The target was acyl-coenzyme A thioesterase 13 from Lampyridae.

Target sequence: MLSLYRVFKRCMGTNEIRNFLKNSAVGFDKVLQKVNIIEAEKGICVAELLIEEEHTNPMRGLHGGLMATIVDSLTSYALFTHEKVQGIPSVSVDLNMTYTKSVGIGEVIQIKAETIKAGYTLGFAECTITNKTSGEVLAKGTHTKYIFRADR

Starting minibinder sequence: MSEFERILEELKKAKEEAEEIVKSNPNPSLDERLLYFGLRVLVSALEVMEAEDGGKSVSEEELEILRSALEKAQKVLKSGFKGISPRFLFER

Here is the predicted structure of the unmutated complex.
Amino acid sequence: MLSLYRVFKRCMGTNEIRNFLKNSAVGFDKVLQKVNIIEAEKGICVAELLIEEEHTNPMRGLHGGLMATIVDSLTSYALFTHEKVQGIPSVSVDLNMTYTKSVGIGEVIQIKAETIKAGYTLGFAECTITNKTSGEVLAKGTHTKYIFRADR
Amino acid sequence: MSEFERILEELKKAKEEAEEIVKSNPNPSLDERLLYFGLRVLVSALEVMEAEDGGKSVSEEELEILRSALEKAQKVLKSGFKGISPRFLFER
């Protein structure tokens, strides 16, 4: 069978996700340009971000909208690396966020996105954002995506 | 220039053509968006292969897959999205 899945299966990992993020940080997604992908493979994406003024809300805490954008994109990257998805595009069906704490400028957050299930039509992923130093949870999110499979 | 590098250069050209189509239309069709997105993903992955070893680890079977993808992408563009679906980029 001559399909791109054979190529993507061996090459959709950390470096490919880093390059994809670099090339995709245009328009609204520019807010993610300083996210540092630590690992992206096998349905998991781990990243870090140093919080700077550009990431803050008017009260100078980490912007809740940015946390949602991070969850949206990094759960998508986690799905991209899952063996059953391997670079197939998807769109959001549901994105849910629960915020429990914020951080300020100069702190580092850790982002861990994980595929819960990669079905044929729907992918389910979750993400936890923590303060890297304290380990405290800042937010948790879930993301359901519709996967654009070829004719099936 | 190797065959891998030639294919990658042609895929970049197809991506740029798809990009212009999407950016010149304030409401691009789903097929136009999917071709552009799929070529972005493919080119981004192949760029890593090129940087690592110039594509030397790419097998002849993989080269045939890439040749076919390039031909299909060019066909979609030349037909004005009236032929094969850009979803060939996402076949298993």

All structures and changes in binding described here were computed, and none was confirmed by measurement.

## Round 1: Ser44His and Ser57Asn

Against the starting design, the variant with Ser44His and Ser57Asn was predicted to bind more weakly. On the binder's second helix, Ser44 had rested against target Phe20 and hydrogen-bonded to Asn23. Histidine lay against target Glu16 and Asn19 instead, and binder Glu47 lost its hydrogen bonds to target Asn19 and Asn23. The larger ring may have disturbed this polar patch, although the loop edit at position 57 could also have contributed.

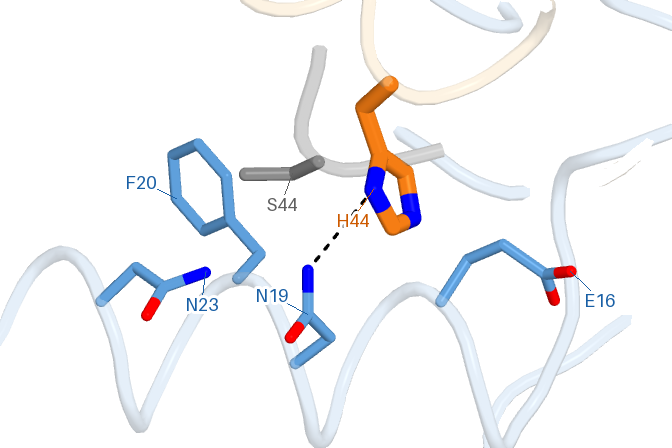
Ser44His, with the old side chain in gray, the new one in orange, and target Glu16, Asn19, Phe20 and Asn23 in blue. Here and below, any dashes link polar atoms that lie close in one sampled model; only those that persist from model to model count as bonds in the text.

## Round 2: Glu64Val

Glu64Val left the binder about as sticky toward the target as before, according to the prediction. On the third helix, both glutamate and valine only grazed target Leu2, so the hydrophobic replacement probably had little surface to bury.

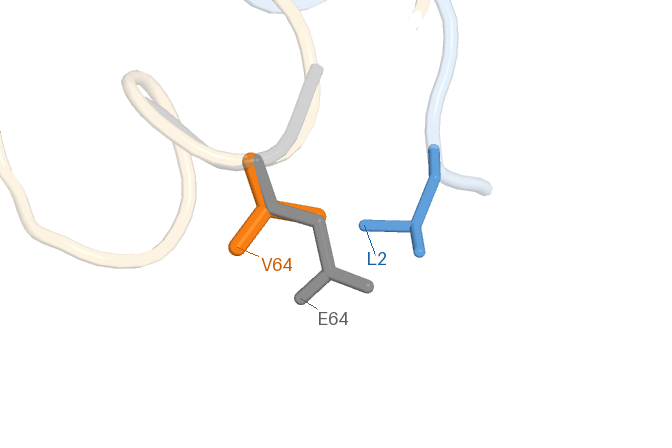
Glu64Val with target Leu2.

## Round 3: Ser57Asn

For predicted binding, Ser57Asn alone was inconsequential. Either side chain at this loop position made only glancing contact with target Arg10. That pointed to Ser44His as the likely cause of the loss in round 1.

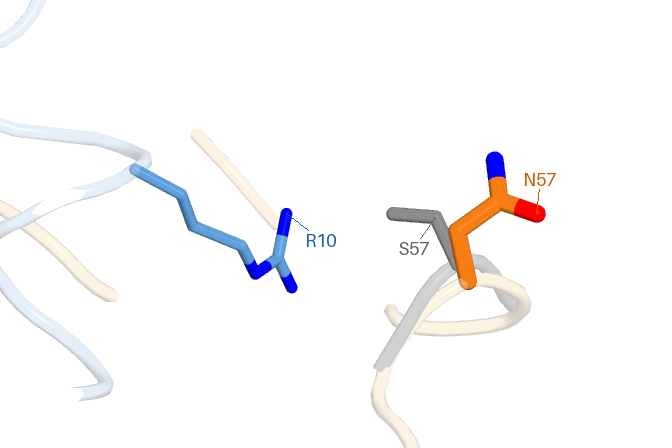
Ser57Asn with target Arg10.

## Round 4: Ile65Leu

The Ile65Leu variant was expected to bind about as well as the starting design. From the third helix, isoleucine had touched target Leu2, Ser3, Leu4, Arg6 and Val7, whereas leucine kept only the first two. A similar hydrophobic side chain apparently sufficed despite its smaller footprint, but the edit was not kept.

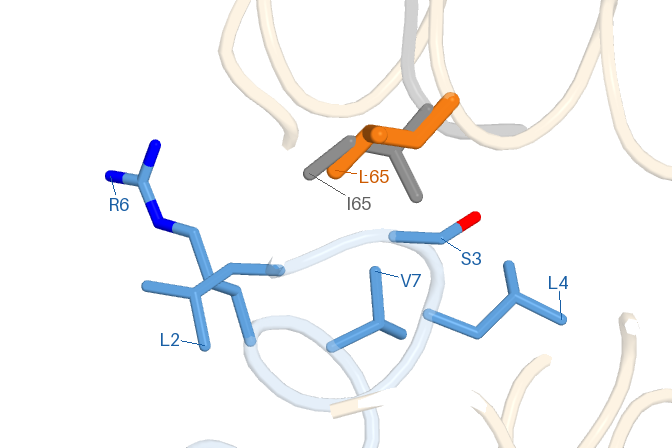
Ile65Leu with target Leu2, Ser3, Leu4, Arg6 and Val7.

## Round 5: Glu62Lys, Leu66Tyr and Arg92Glu

Carrying Glu62Lys, Leu66Tyr and Arg92Glu, the binder was predicted to bind worse than the starting design. The charge reversal at position 62 removed a salt bridge to target Arg10, and neighboring binder Glu61 lost its bridge to target Arg6. Tyr66 gained contact with target Val7, while the terminal Glu92 stayed on target Tyr5 but lost a backbone hydrogen bond to Ser3. Placing lysine near the target's arginines plausibly hurt, though no edit was tested alone.

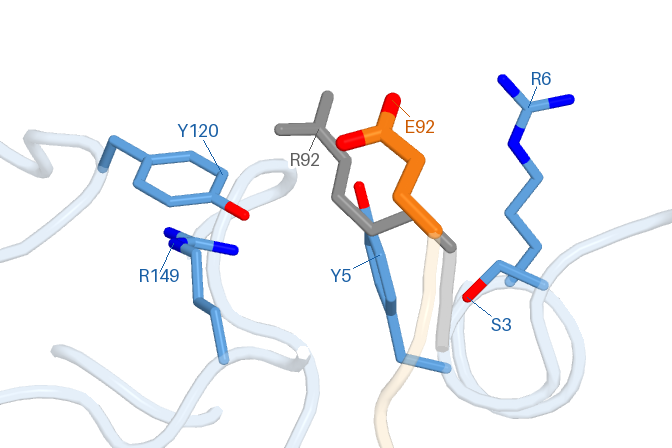
Arg92Glu with target Ser3, Tyr5, Arg6, Tyr120 and Arg149.

## Round 6: Leu30Val, Phe37Leu and Val48His

Together, Leu30Val, Phe37Leu and Val48His made the modelled binder far less sticky toward the target. Along the second helix, Leu30 had met target Phe148, Phe37 had covered target Phe20, Phe80 and Pro89, and Val48 had touched target Asn15, Glu16 and Asn19. The variant could not be placed reliably on the target, so its contacts were unknown. Altering three packing sites at once may have unseated the helix.

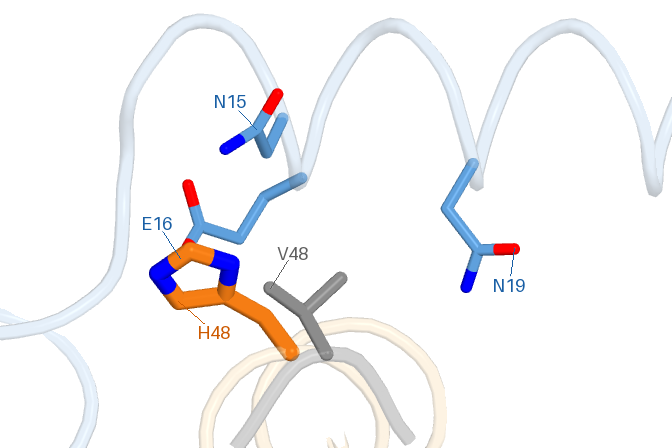
Val48His with target Asn15, Glu16 and Asn19.

## Round 7: Phe37Met and Ala45Arg

Phe37Met with Ala45Arg was beneficial for predicted binding, and this variant became the best design so far. Met37 kept only target Pro89 among phenylalanine's partners. Farther along the second helix, where alanine had scarcely reached the target, Arg45 lay against target Met12 and Glu16 and hydrogen-bonded to Gln86.

The binder also shifted, bringing its Val41 onto target Met12 and Gly87 and its Met49 onto target Phe8. The longer reach and new seating may have outweighed the lost aromatic packing, but neither edit could be credited separately.

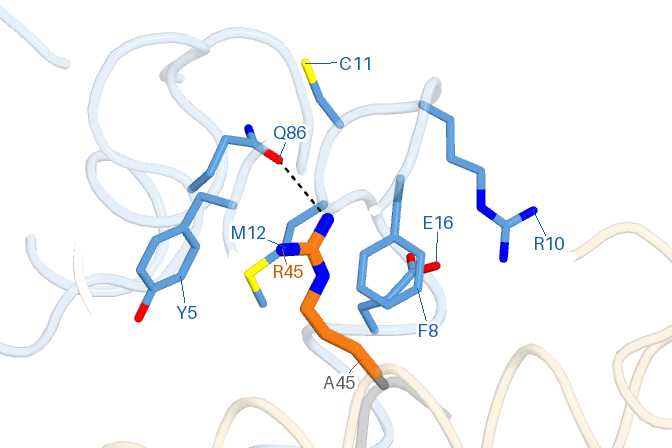
Ala45Arg with target Tyr5, Phe8, Arg10, Cys11, Met12, Glu16 and Gln86.

## Round 8: Arg40Gln

The Arg40Gln variant was expected to bind more tightly than the best design so far, and the edit was kept. On the second helix, arginine had leaned on target Phe20 and hydrogen-bonded to Ser24. Glutamine nestled against both without that bond. A shorter, neutral side chain may have suited this spot better, though the contacts alone did not explain the gain.

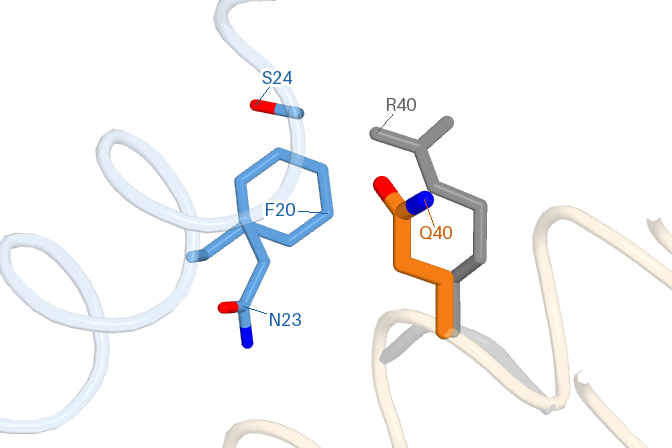
Arg40Gln with target Phe20, Asn23 and Ser24.

## Round 9: Ser44Ala

Compared with the best design so far, the Ser44Ala variant was predicted to bind about the same, and it was set aside. Removing the hydroxyl cost the hydrogen bond to target Asn23, but alanine preserved the backbone bond to Asn19 and the contact with Phe20. Taken with the histidine result, this suggested that small size mattered more here than the hydroxyl.

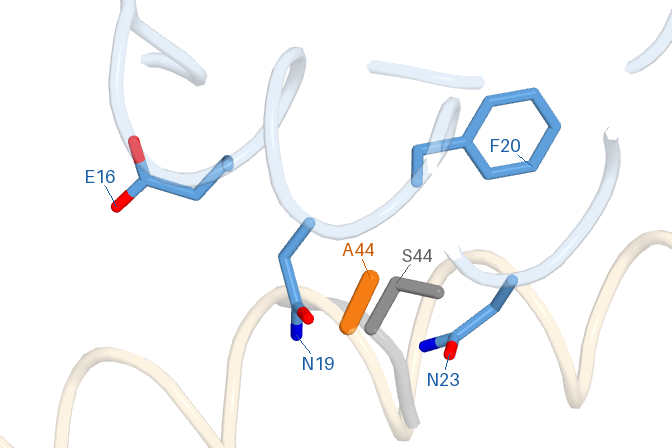
Ser44Ala with target Glu16, Asn19, Phe20 and Asn23.

## Round 10: Ser44Ala and Ala51Glu

Combining Ser44Ala with Ala51Glu rendered the binder much less sticky in the prediction. Since Ser44Ala had been neutral, suspicion fell on Ala51Glu, alone or in combination. Yet position 51, on the second helix, had no consistent target contact before or after. Binder Gln40 slipped off target Phe20, but the contacts offered no clear reason for so large a loss.

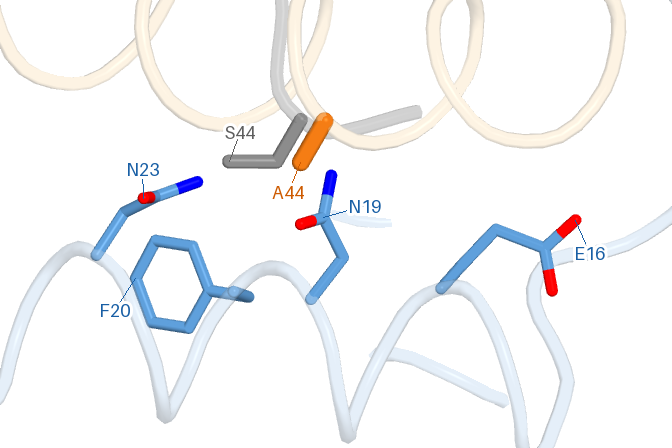
Ser44Ala in the two-edit variant, with target Glu16, Asn19, Phe20 and Asn23.

## Round 11: Leu11Phe, Arg45Asn and Ser68Lys

Leu11Phe, Arg45Asn and Ser68Lys together benefited computed binding, and all three were carried forward. Binder positions 11 and 68 had no lasting target contact in either form. Asn45 gave up arginine's hydrogen bonds to target Gln86 and the backbone of Tyr5 and Arg10, but kept Met12 and Glu16 and added Phe8.

Nearby, binder Leu42 also met target Phe8, and binder Ser44 gained hydrogen bonds to target Asn19 and the Phe20 backbone. The compact amide may have let the helix settle better, though indirect effects of the other edits remained possible.

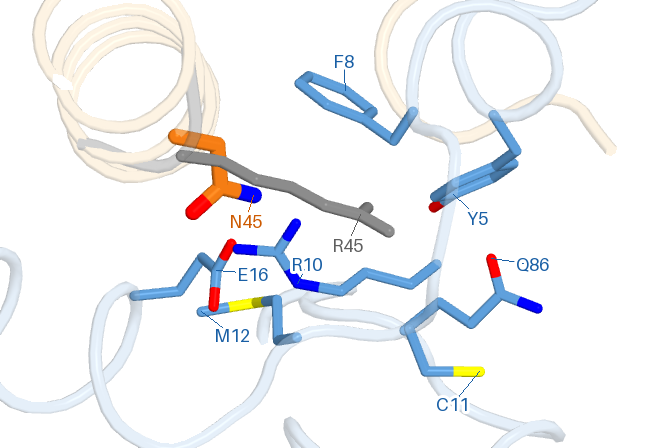
Arg45Asn with target Tyr5, Phe8, Arg10, Cys11, Met12, Glu16 and Gln86.

## Round 12: Leu34Asn, Gly38Met and Leu89Ile

The variant with Leu34Asn, Gly38Met and Leu89Ile was expected to bind far less tightly than the best design so far. On the second helix, Asn34 still touched target Phe148, and Met38 pressed against target Pro89, which glycine had only brushed. On the fourth, Ile89 lost leucine's faint target contacts, and binder Phe90 left target Ile88. A polar amide against an aromatic ring, or added bulk at position 38, could have been costly, but the effects were not separated.

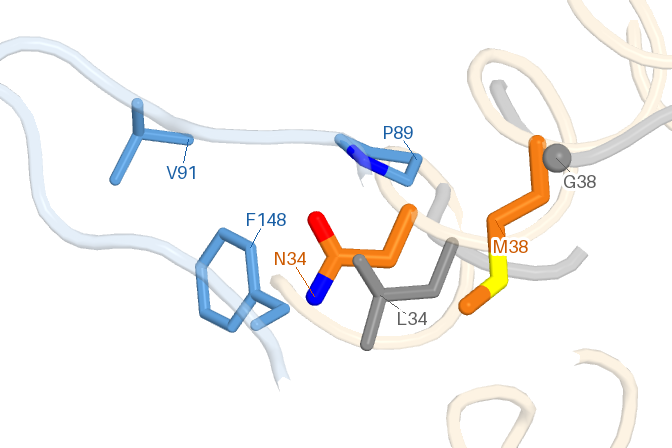
Leu34Asn and Gly38Met with target Pro89, Val91 and Phe148.

## Round 13: Ser85Ile

Carrying Ser85Ile, the binder was predicted to bind far worse than the best design so far. This loop serine had hydrogen-bonded to target Asp151, which isoleucine's side chain could not do. Binder Phe90 also lost target Phe148 and Ala150, and binder Glu91 lost the same alanine. The small polar residue therefore seemed to hold the binder's whole C-terminal segment in position.

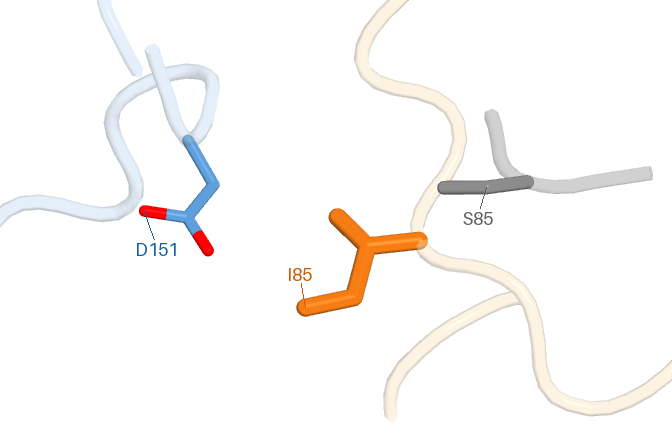
Ser85Ile with target Asp151.

## Round 14: Glu47Arg, Glu61Asp and Arg92His

Against the best design so far, the variant with Glu47Arg, Glu61Asp and Arg92His had much weaker predicted binding. Position 47 lost its hydrogen bonds to target Asn19 and Asn23, and nearby binder Ser44 lost bonds too. The shorter Asp61 no longer reached target Leu2 or Arg6. His92 left target Tyr5 for Lys84, Val85, Gln86 and Ile88. Those new contacts apparently did not repay the polar losses, though each edit's share was unknown.

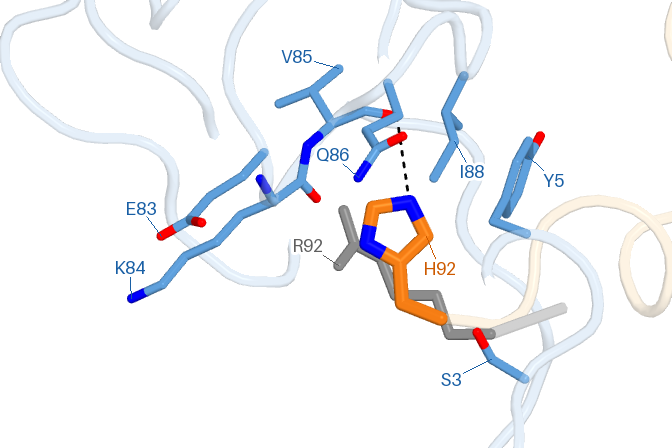
Arg92His with target Ser3, Tyr5, Glu83, Lys84, Val85, Gln86 and Ile88.

## Round 15: Asn45Ala and Arg87Lys

Asn45Ala and Arg87Lys made the modelled binder less sticky than the best design so far. Alanine only skimmed the target where asparagine had fitted against its Phe8, Met12 and Glu16. On the fourth helix, Lys87 kept target Ala150 but lost arginine's salt bridge to Asp151 and hydrogen bond to the Arg149 backbone. Positive charge alone did not seem to replace the branched guanidinium group, although either edit could have caused the decline.

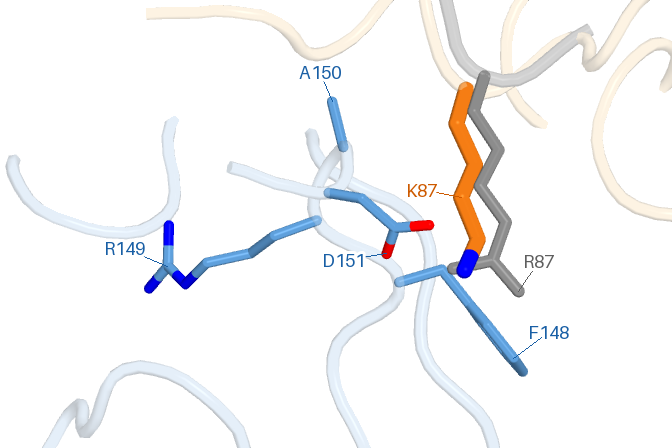
Arg87Lys with target Phe148, Arg149, Ala150 and Asp151.

## What the predictions favored

The best design overall came from round 11 and was predicted to bind far better than the start, from which it differed by Leu11Phe, Phe37Met, Arg40Gln, Ala45Asn and Ser68Lys.

Final sequence: MSEFERILEEFKKAKEEAEEIVKSNPNPSLDERLLYMGLQVLVSNLEVMEAEDGGKSVSEEELEILRKALEKAQKVLKSGFKGISPRFLFER

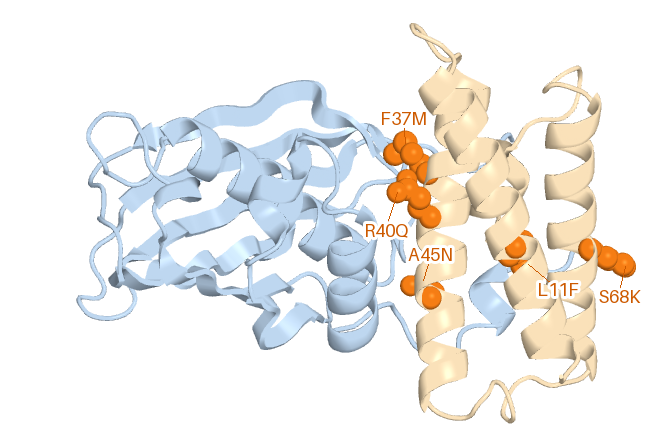
The final complex, with the target in pale blue, the binder in pale orange and side chains that differ from the start as orange spheres.

The predictions favored a hydrophobic face on the binder's second helix, with Leu30, Leu34, Met37, Val41 and Leu42 covering target Phe148, Pro89, Phe20, Phe80 and Phe8. Alongside it, they preferred neutral Gln40, a small residue at 44 and, in combined edits, a compact amide at 45 and Glu47 facing target Asn19 and Asn23.

On the third helix, the favored design set hydrophobic Ile65 against target Leu2, Leu4 and Val7, with glutamates at 61 and 62 reaching target Arg6 and Lys9. Near the binder's C-terminus, Ser85 and Arg87 supplied polar partners for target Asp151, while binder Phe90 covered target Ile88, Pro89, Phe148 and Ala150.

The predictions argued most directly against isoleucine at binder position 85, and by inference against histidine at 44 and glutamate at 51. Combined edits gave less certain warnings against polarity at 34, bulk at 38, charge reversal at 47 or 62, and shorter side chains at 61 or 87.